Side-chain edits in a minibinder against a UmuC domain-containing protein

The target was a UmuC domain-containing protein from Gammaproteobacteria, possibly a single domain of it.

Target sequence: MNAFFCSIEQMDHPEWQGKPVGVTNGATGTCIITCSYEARAWGVCTGMRVNRAREICPGFTQIASRPERYAEVSANIMDALLAITPDLEVFSVDEAFLARIIHKKGRTSFNQLI

Starting binder sequence: SLKDQMLKFISDVEEVADEKGASEDTKDQIKEVKAKVEKSDEKDMKDAMMQLFPPLLDILPDDNKEAIKIFFFIFLN

The two are predicted to dock like this:
């Protein structure tokens, strides 16, 4: 789930690929929900304050979360995977993504994970 | 096991390739990935699954291609 958000942002914004970025709850959030691999190499982690991340990670970029975009991407991936395999449990490597989709009773369950 | 799950997914991809009338080259690529996964340690599954990406894009409707590109991008991270 959390790595999922940064991956979507880097896909949508190629200028951030290979860069240290972190997603926060809204543009004014102070707590990092998830961060890119590049940021993790500097010691940035989930739960860290943005100000601390900027201190330890040169060029760290804060990205406001986009829950509706993440939900759209998740649904589109689920639809495409169901066209290939009726048993989505095969992709439980990202348990927040696949396990939730298999047991989803609607969009509400996904939003609760955000 | 993860290997068994990935082999099942690759078998489902083979079935879709047959249904879509994919080229022999595309089917051969899928078979090669399946053989590689069968021989791989579970730690090597990411690299093996990435080789499935080109033939998978060849057999999917355009509507699904972008979603699968995103899925594989996330899978690499």

Every structure and binding outcome described here came from prediction, and none from measurement.

The first mutant combined the binder edits F9A and I68M and was predicted to be severely damaging. Phe9, in helix 1, had rested on target Ile84, Thr85 and Phe91, and Ile68, in helix 4, on target Ala80. The mutant could not be placed reliably, perhaps because alanine left that largely hydrophobic patch uncovered.

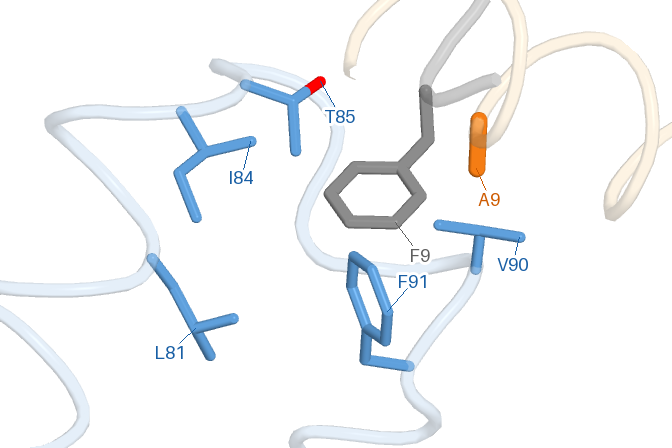
F9A near target Ile84, Thr85 and Phe91, with the old side chain gray, the new one orange and target residues blue. Here and below, any dashes link polar atoms that lie close in one sampled model; the text follows the consensus of the predictions, so the two can differ.

A67V with F73Y, both in helix 4, was strongly disfavored by the calculation. Ala67 had lain against target Asn76 and Ile77, and Phe73 against target Met11 and Gln17. No dependable complex emerged, and the branched valine may have been too bulky for the space alanine occupied.

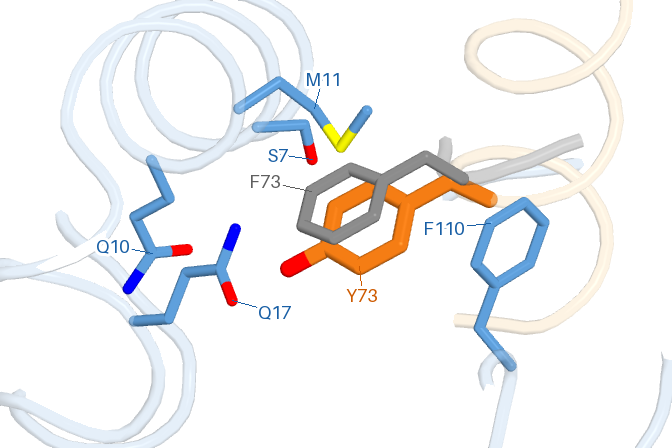
F73Y near target Met11 and Gln17.

Together, V13I and F71T were expected to hurt badly. Val13 had only grazed target Ile84, whereas Phe71 had reached from helix 4 into the hydrophobic cluster of target Ile77, Leu81, Phe91 and Phe97. A small, polar threonine probably could not fill this site, although the mutant's placement was too uncertain to tell.

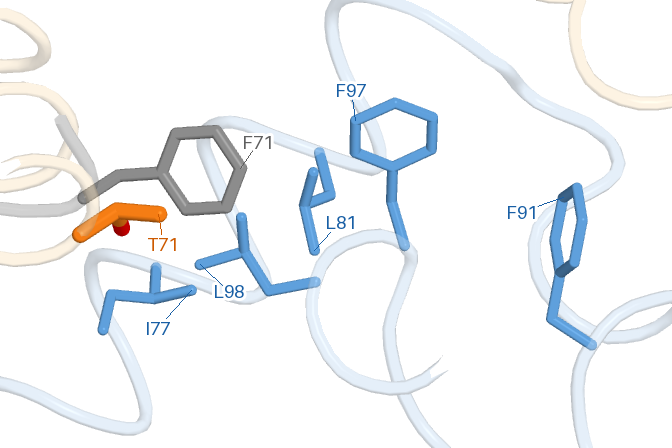
F71T among target Ile77, Leu81, Phe91 and Phe97.

The mutant carrying Q5Y, F9R and I70F was predicted to be highly damaging. The original residues had touched target Val90, the Ile84 patch, and Met11 and Ile77, respectively. No credible binding mode was found, and putting a charge in place of the Phe9 ring was one plausible cause.

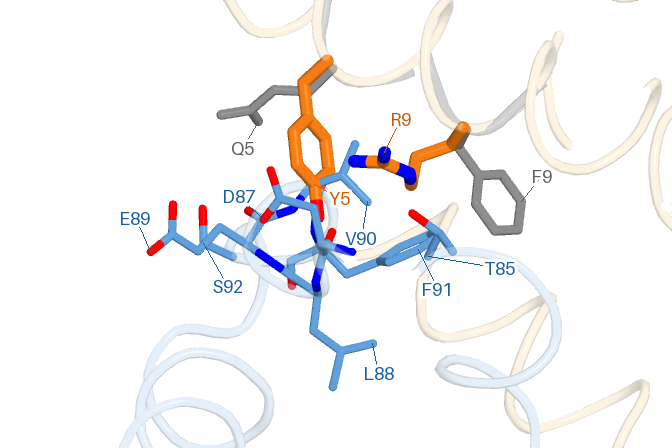
F9R and Q5Y laid onto the earlier design's pose, near target Thr85, Val90 and Phe91.

L2Y, D12F and F73Y were heavily disfavored as a set, and the starting binder remained the best design so far. Leu2 had no lasting contact, but the binder's Asp12 had touched target Ile84 and hydrogen-bonded to Thr85. Phenylalanine cannot make that side-chain bond and might also have crowded the site, but no trustworthy complex was available to check.

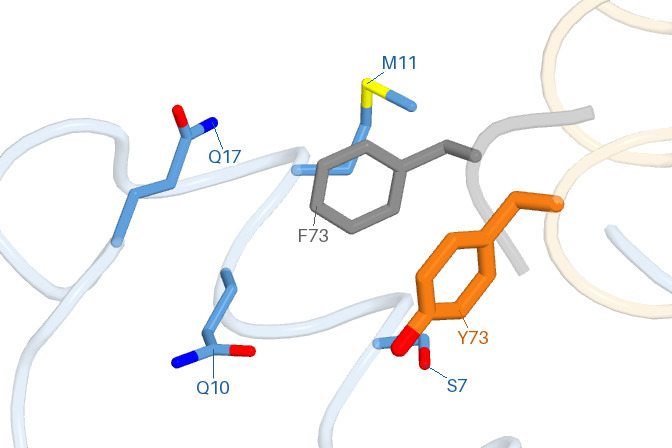
F73Y laid onto the earlier design's pose, near target Met11 and Gln17.

Q5E with I70Y was predicted to be highly advantageous, and both edits were carried forward. Tyr70 kept the isoleucine's contacts with target Met11 and Ile77, added Val73, and hydrogen-bonded to target Asp12 and Arg69. Glu5 only brushed target Val90, Phe91 and Val93. Elsewhere, binder Ala67 lost target Ile77, and binder Asn77 lost a hydrogen bond to target Ser7. The gain probably came from tyrosine, whose ring could cover hydrophobic surface while its hydroxyl reached charged neighbors, though the edits were not separated.

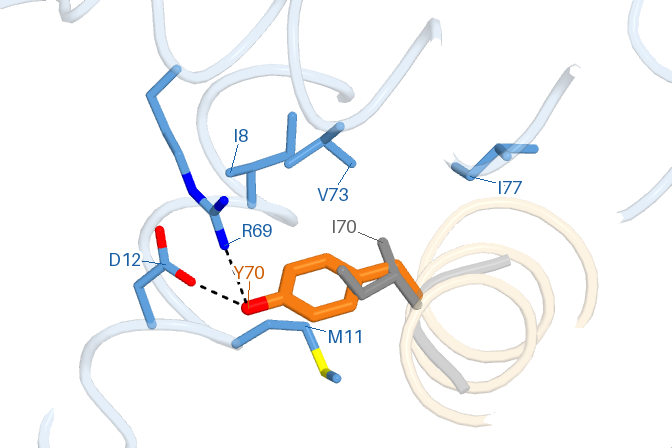
I70Y among target Met11, Asp12, Arg69, Val73 and Ile77.

Applied to this new best design, F9M, Y70F and F75Y were expected to hurt considerably. Phe70 retained the tyrosine's nonpolar contacts but lost the hydrogen bonds to target Asp12 and Arg69. Met9 held none of the contacts of Phe9, and binder Asp12 slipped off target Ile84. Tyr75 added target Phe4 to an existing Phe97 contact, apparently too little to offset these losses.

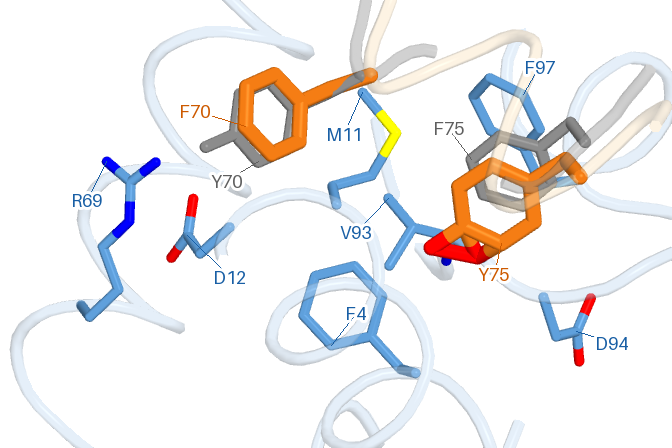
Y70F and F75Y near target Phe4, Asp12, Arg69 and Phe97.

The calculation strongly disfavored the mutant with K20R, I68E and F73A. Lys20 had made no regular contact, but Ile68 had covered target Ala80, and Phe73 now spanned target Ser7, Gln10, Met11 and Gln17. Either a charge against Ala80 or the missing ring could explain why no convincing complex formed.

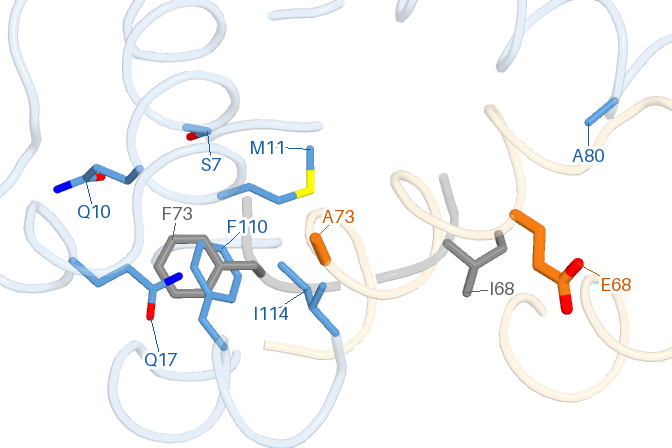
F73A and I68E near target Ser7, Gln10, Met11, Gln17 and Ala80.

F73T and I74T, neighbors in helix 4, were together predicted to be very damaging. Thr73 kept only target Met11 from the surface that phenylalanine had covered. Thr74 still met target Phe4 and Ser7, but the binder shifted, and its Met6 came against target Leu98. The smaller, more polar side chains probably buried less hydrophobic surface.

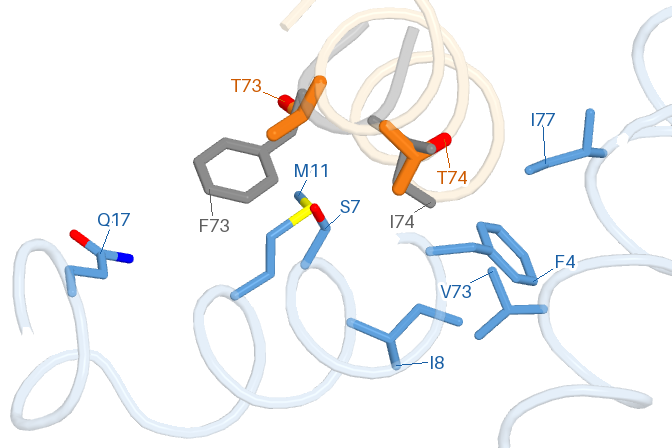
I74T and F73T near target Phe4, Ser7, Met11 and Gln17.

The combination of D12S, L60M and N77Q was expected to help and became the best design so far. Ser12 stayed on target Ile84 without the aspartate's hydrogen bond to Thr85, and Met60, in a loop, touched Ile84 as leucine had. Gln77 lightly reached target Ser7 and Tyr37, where asparagine had no stable partner. Removing a charge beside Ile84 may have been useful, but the contacts did not clearly explain the gain.

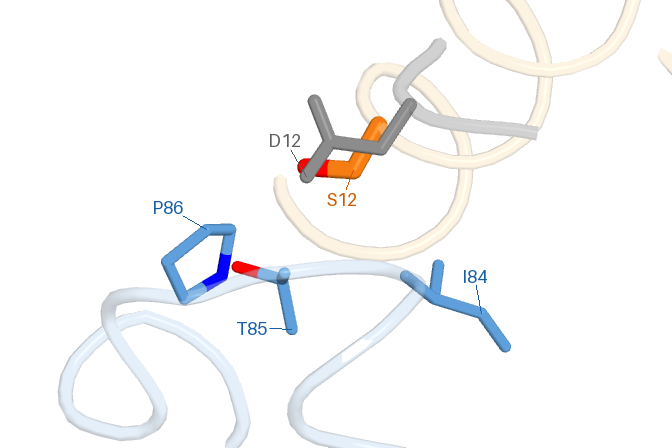
D12S beside target Ile84, Thr85 and Pro86.

K69R, F73W and I74E were jointly disfavored by a wide margin. Arg69, like lysine, only skimmed target Met11, and Trp73 preserved the phenylalanine's partners. Glu74, however, traded contacts with target Phe4, Ser7 and Ile8 for a hydrogen bond to Ser7. The binder moved, its Phe75 leaving target Phe4 while Ala67 and Tyr70 gained target Ile77 and Ile8, respectively. A carboxylate seemed poorly suited to this mostly nonpolar spot.

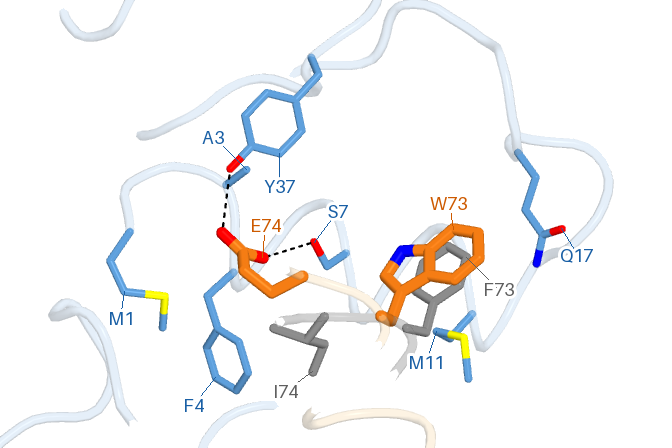
F73W and I74E near target Phe4, Ser7, Met11 and Gln17.

Pairing A67W with I74N was also expected to hurt greatly, and it gave no reliable complex. Tryptophan may have overfilled the space beside target Asn76, while asparagine removed the hydrophobic side chain facing target Phe4 and Ile8.

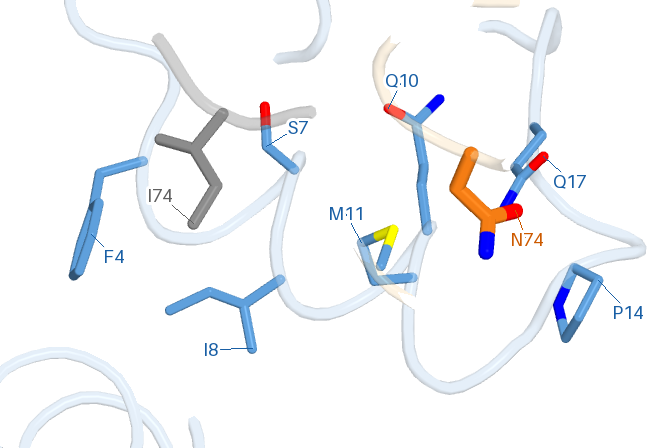
I74N laid onto the earlier design's pose, near target Phe4, Ser7 and Ile8.

N64Q with F75V was favored by the calculation, and both edits were kept. Gln64 maintained the loop's contact with target Ala80, while Val75 met target Ile102 instead of Phe4. Binder Gln77 gained a hydrogen bond to target Gln10, and Ile74 lost touch with target Ser7. The smaller valine may have let the end of helix 4 settle differently, though neither edit was tested alone.

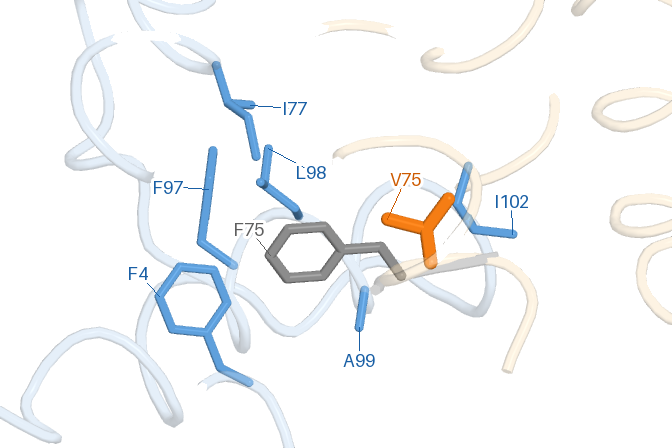
F75V near target Phe4 and Ile102.

The mutant with M45K, Q64E and F71E was predicted to be severely damaging and could not be positioned with certainty. Met45 had no persistent contact, Gln64 had adjoined target Ala80, and Phe71 had sat against target Ile77, Leu81 and Leu98. As with threonine earlier, a polar replacement for Phe71 was the likeliest liability.

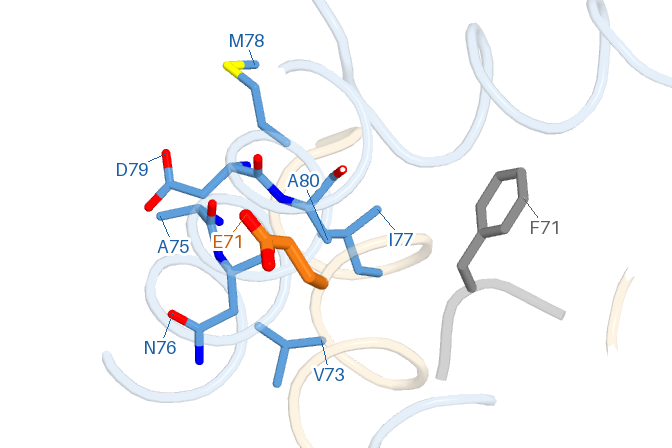
F71E laid onto the earlier design's pose, near target Asn76, Ile77 and Ala80.

L2M and E15N, in helix 1, were predicted to be tolerated, without net gain, and were not retained. Met2 lay against target His103, whereas leucine had grazed Arg100, and position 15 stayed free of steady contacts. The binder shifted and its Phe71 lost target Leu98, possibly cancelling any benefit.

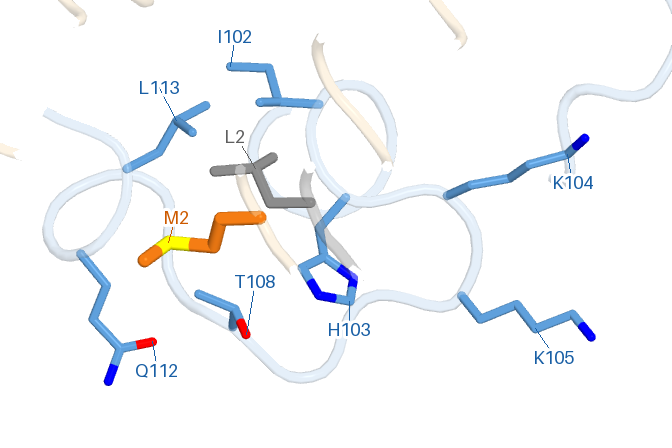
L2M near target Ile102, His103 and Lys104.

Q29R with F73Y was neither favored nor disfavored, leaving the best design so far unchanged. Position 29, in helix 2, remained off the interface. Tyr73 kept the phenylalanine's contacts and added a hydrogen bond to target Gln10, which perhaps only repaid the cost of taking its hydroxyl out of water. This suggested that the partner edits were more to blame in the earlier F73Y mutants, although those had a different parent.

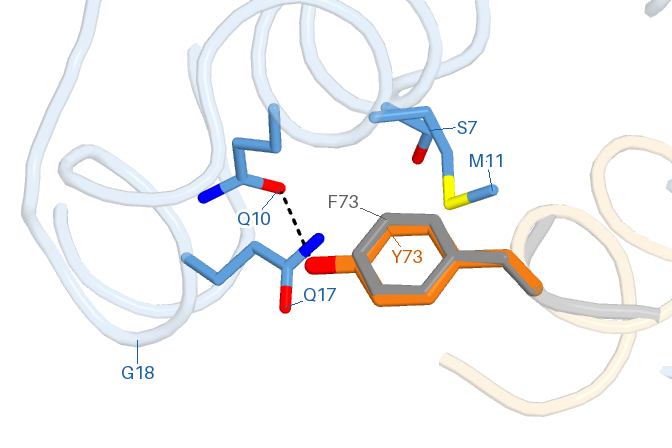
F73Y near target Ser7, Gln10, Met11 and Gln17.

Combining V16L with F73Y was expected neither to help nor to hurt, and the pair was set aside. Leu16 rested on target Ile84, where valine had only brushed Ala83 and Ile84, and Tyr73 again hydrogen-bonded to target Gln10. These added contacts brought no clear predicted benefit.

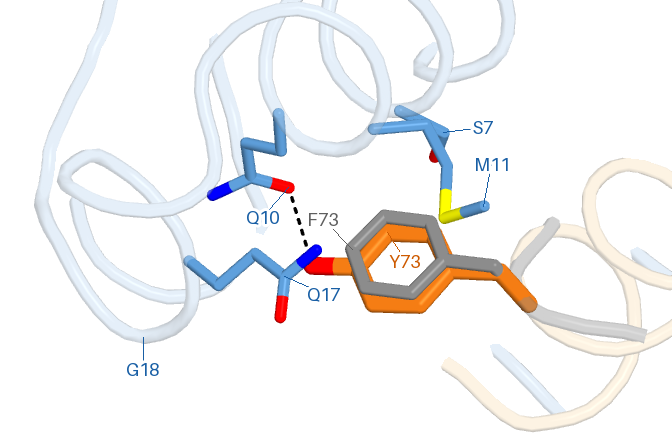
F73Y beside target Gln10, Met11 and Gln17.

V16L with E19R was predicted to be tolerated but no better, and was not adopted. Leu16 touched target Ile84 only lightly this time, and Arg19 grazed target Ala83, where glutamate had no consistent contact. Both helix 1 positions appeared to be peripheral.

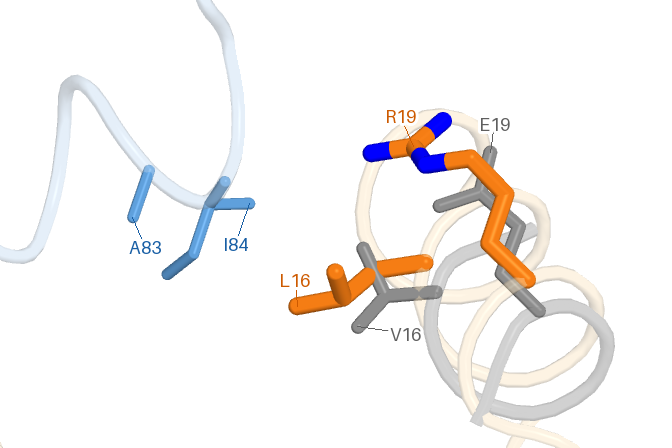
V16L and E19R near target Ala83 and Ile84.

The best design overall carried Q5E, D12S, L60M, N64Q, I70Y, F75V and N77Q. The calculation strongly favored it over the starting binder and modelled its interface with confidence.

Final binder sequence: SLKDEMLKFISSVEEVADEKGASEDTKDQIKEVKAKVEKSDEKDMKDAMMQLFPPLLDIMPDDQKEAIKYFFFIVLQ

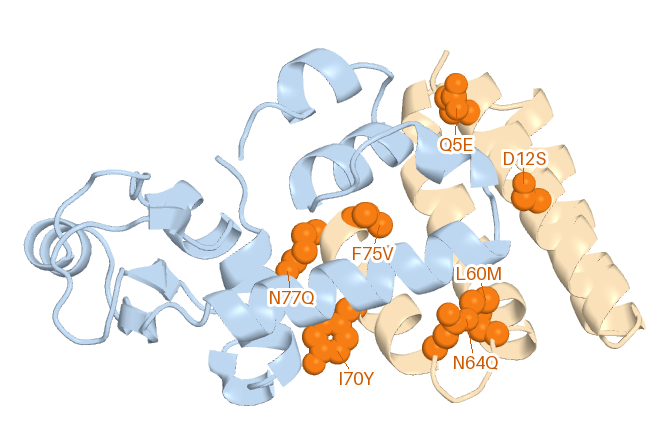
The final complex, with the target pale blue, the binder pale orange and side chains that differ from the start as orange spheres.

The predictions favored an interface built on binder helix 4, with the caveat that every mutant combined several edits. They favored tyrosine at position 70, covering target Met11 and Val73 and hydrogen-bonding to Asp12 and Arg69. Phe71 suited target Ile77, Leu81 and Leu98, phenylalanine or tyrosine at 73 suited the surface around target Met11, and Ile74 suited target Phe4. A further patch, on target Ala80, Leu81, Ile84 and Thr85, was covered by the hydrophobic Phe9, Leu56, Met60 and Ile68, bordered by the neutral Ser12 and Gln64. At the binder's end, the favored design set Val75 against target Ile102 and Gln77 within hydrogen-bonding reach of target Gln10.

The calculation disfavored mutants that replaced Phe9 or Ile68, enlarged Ala67, removed the Tyr70 hydroxyl, shrank Phe73, or put polar or charged residues at 71 or 74. Extra contacts at the margins, from positions 2, 16 and 19, were tolerated but were not expected to strengthen binding.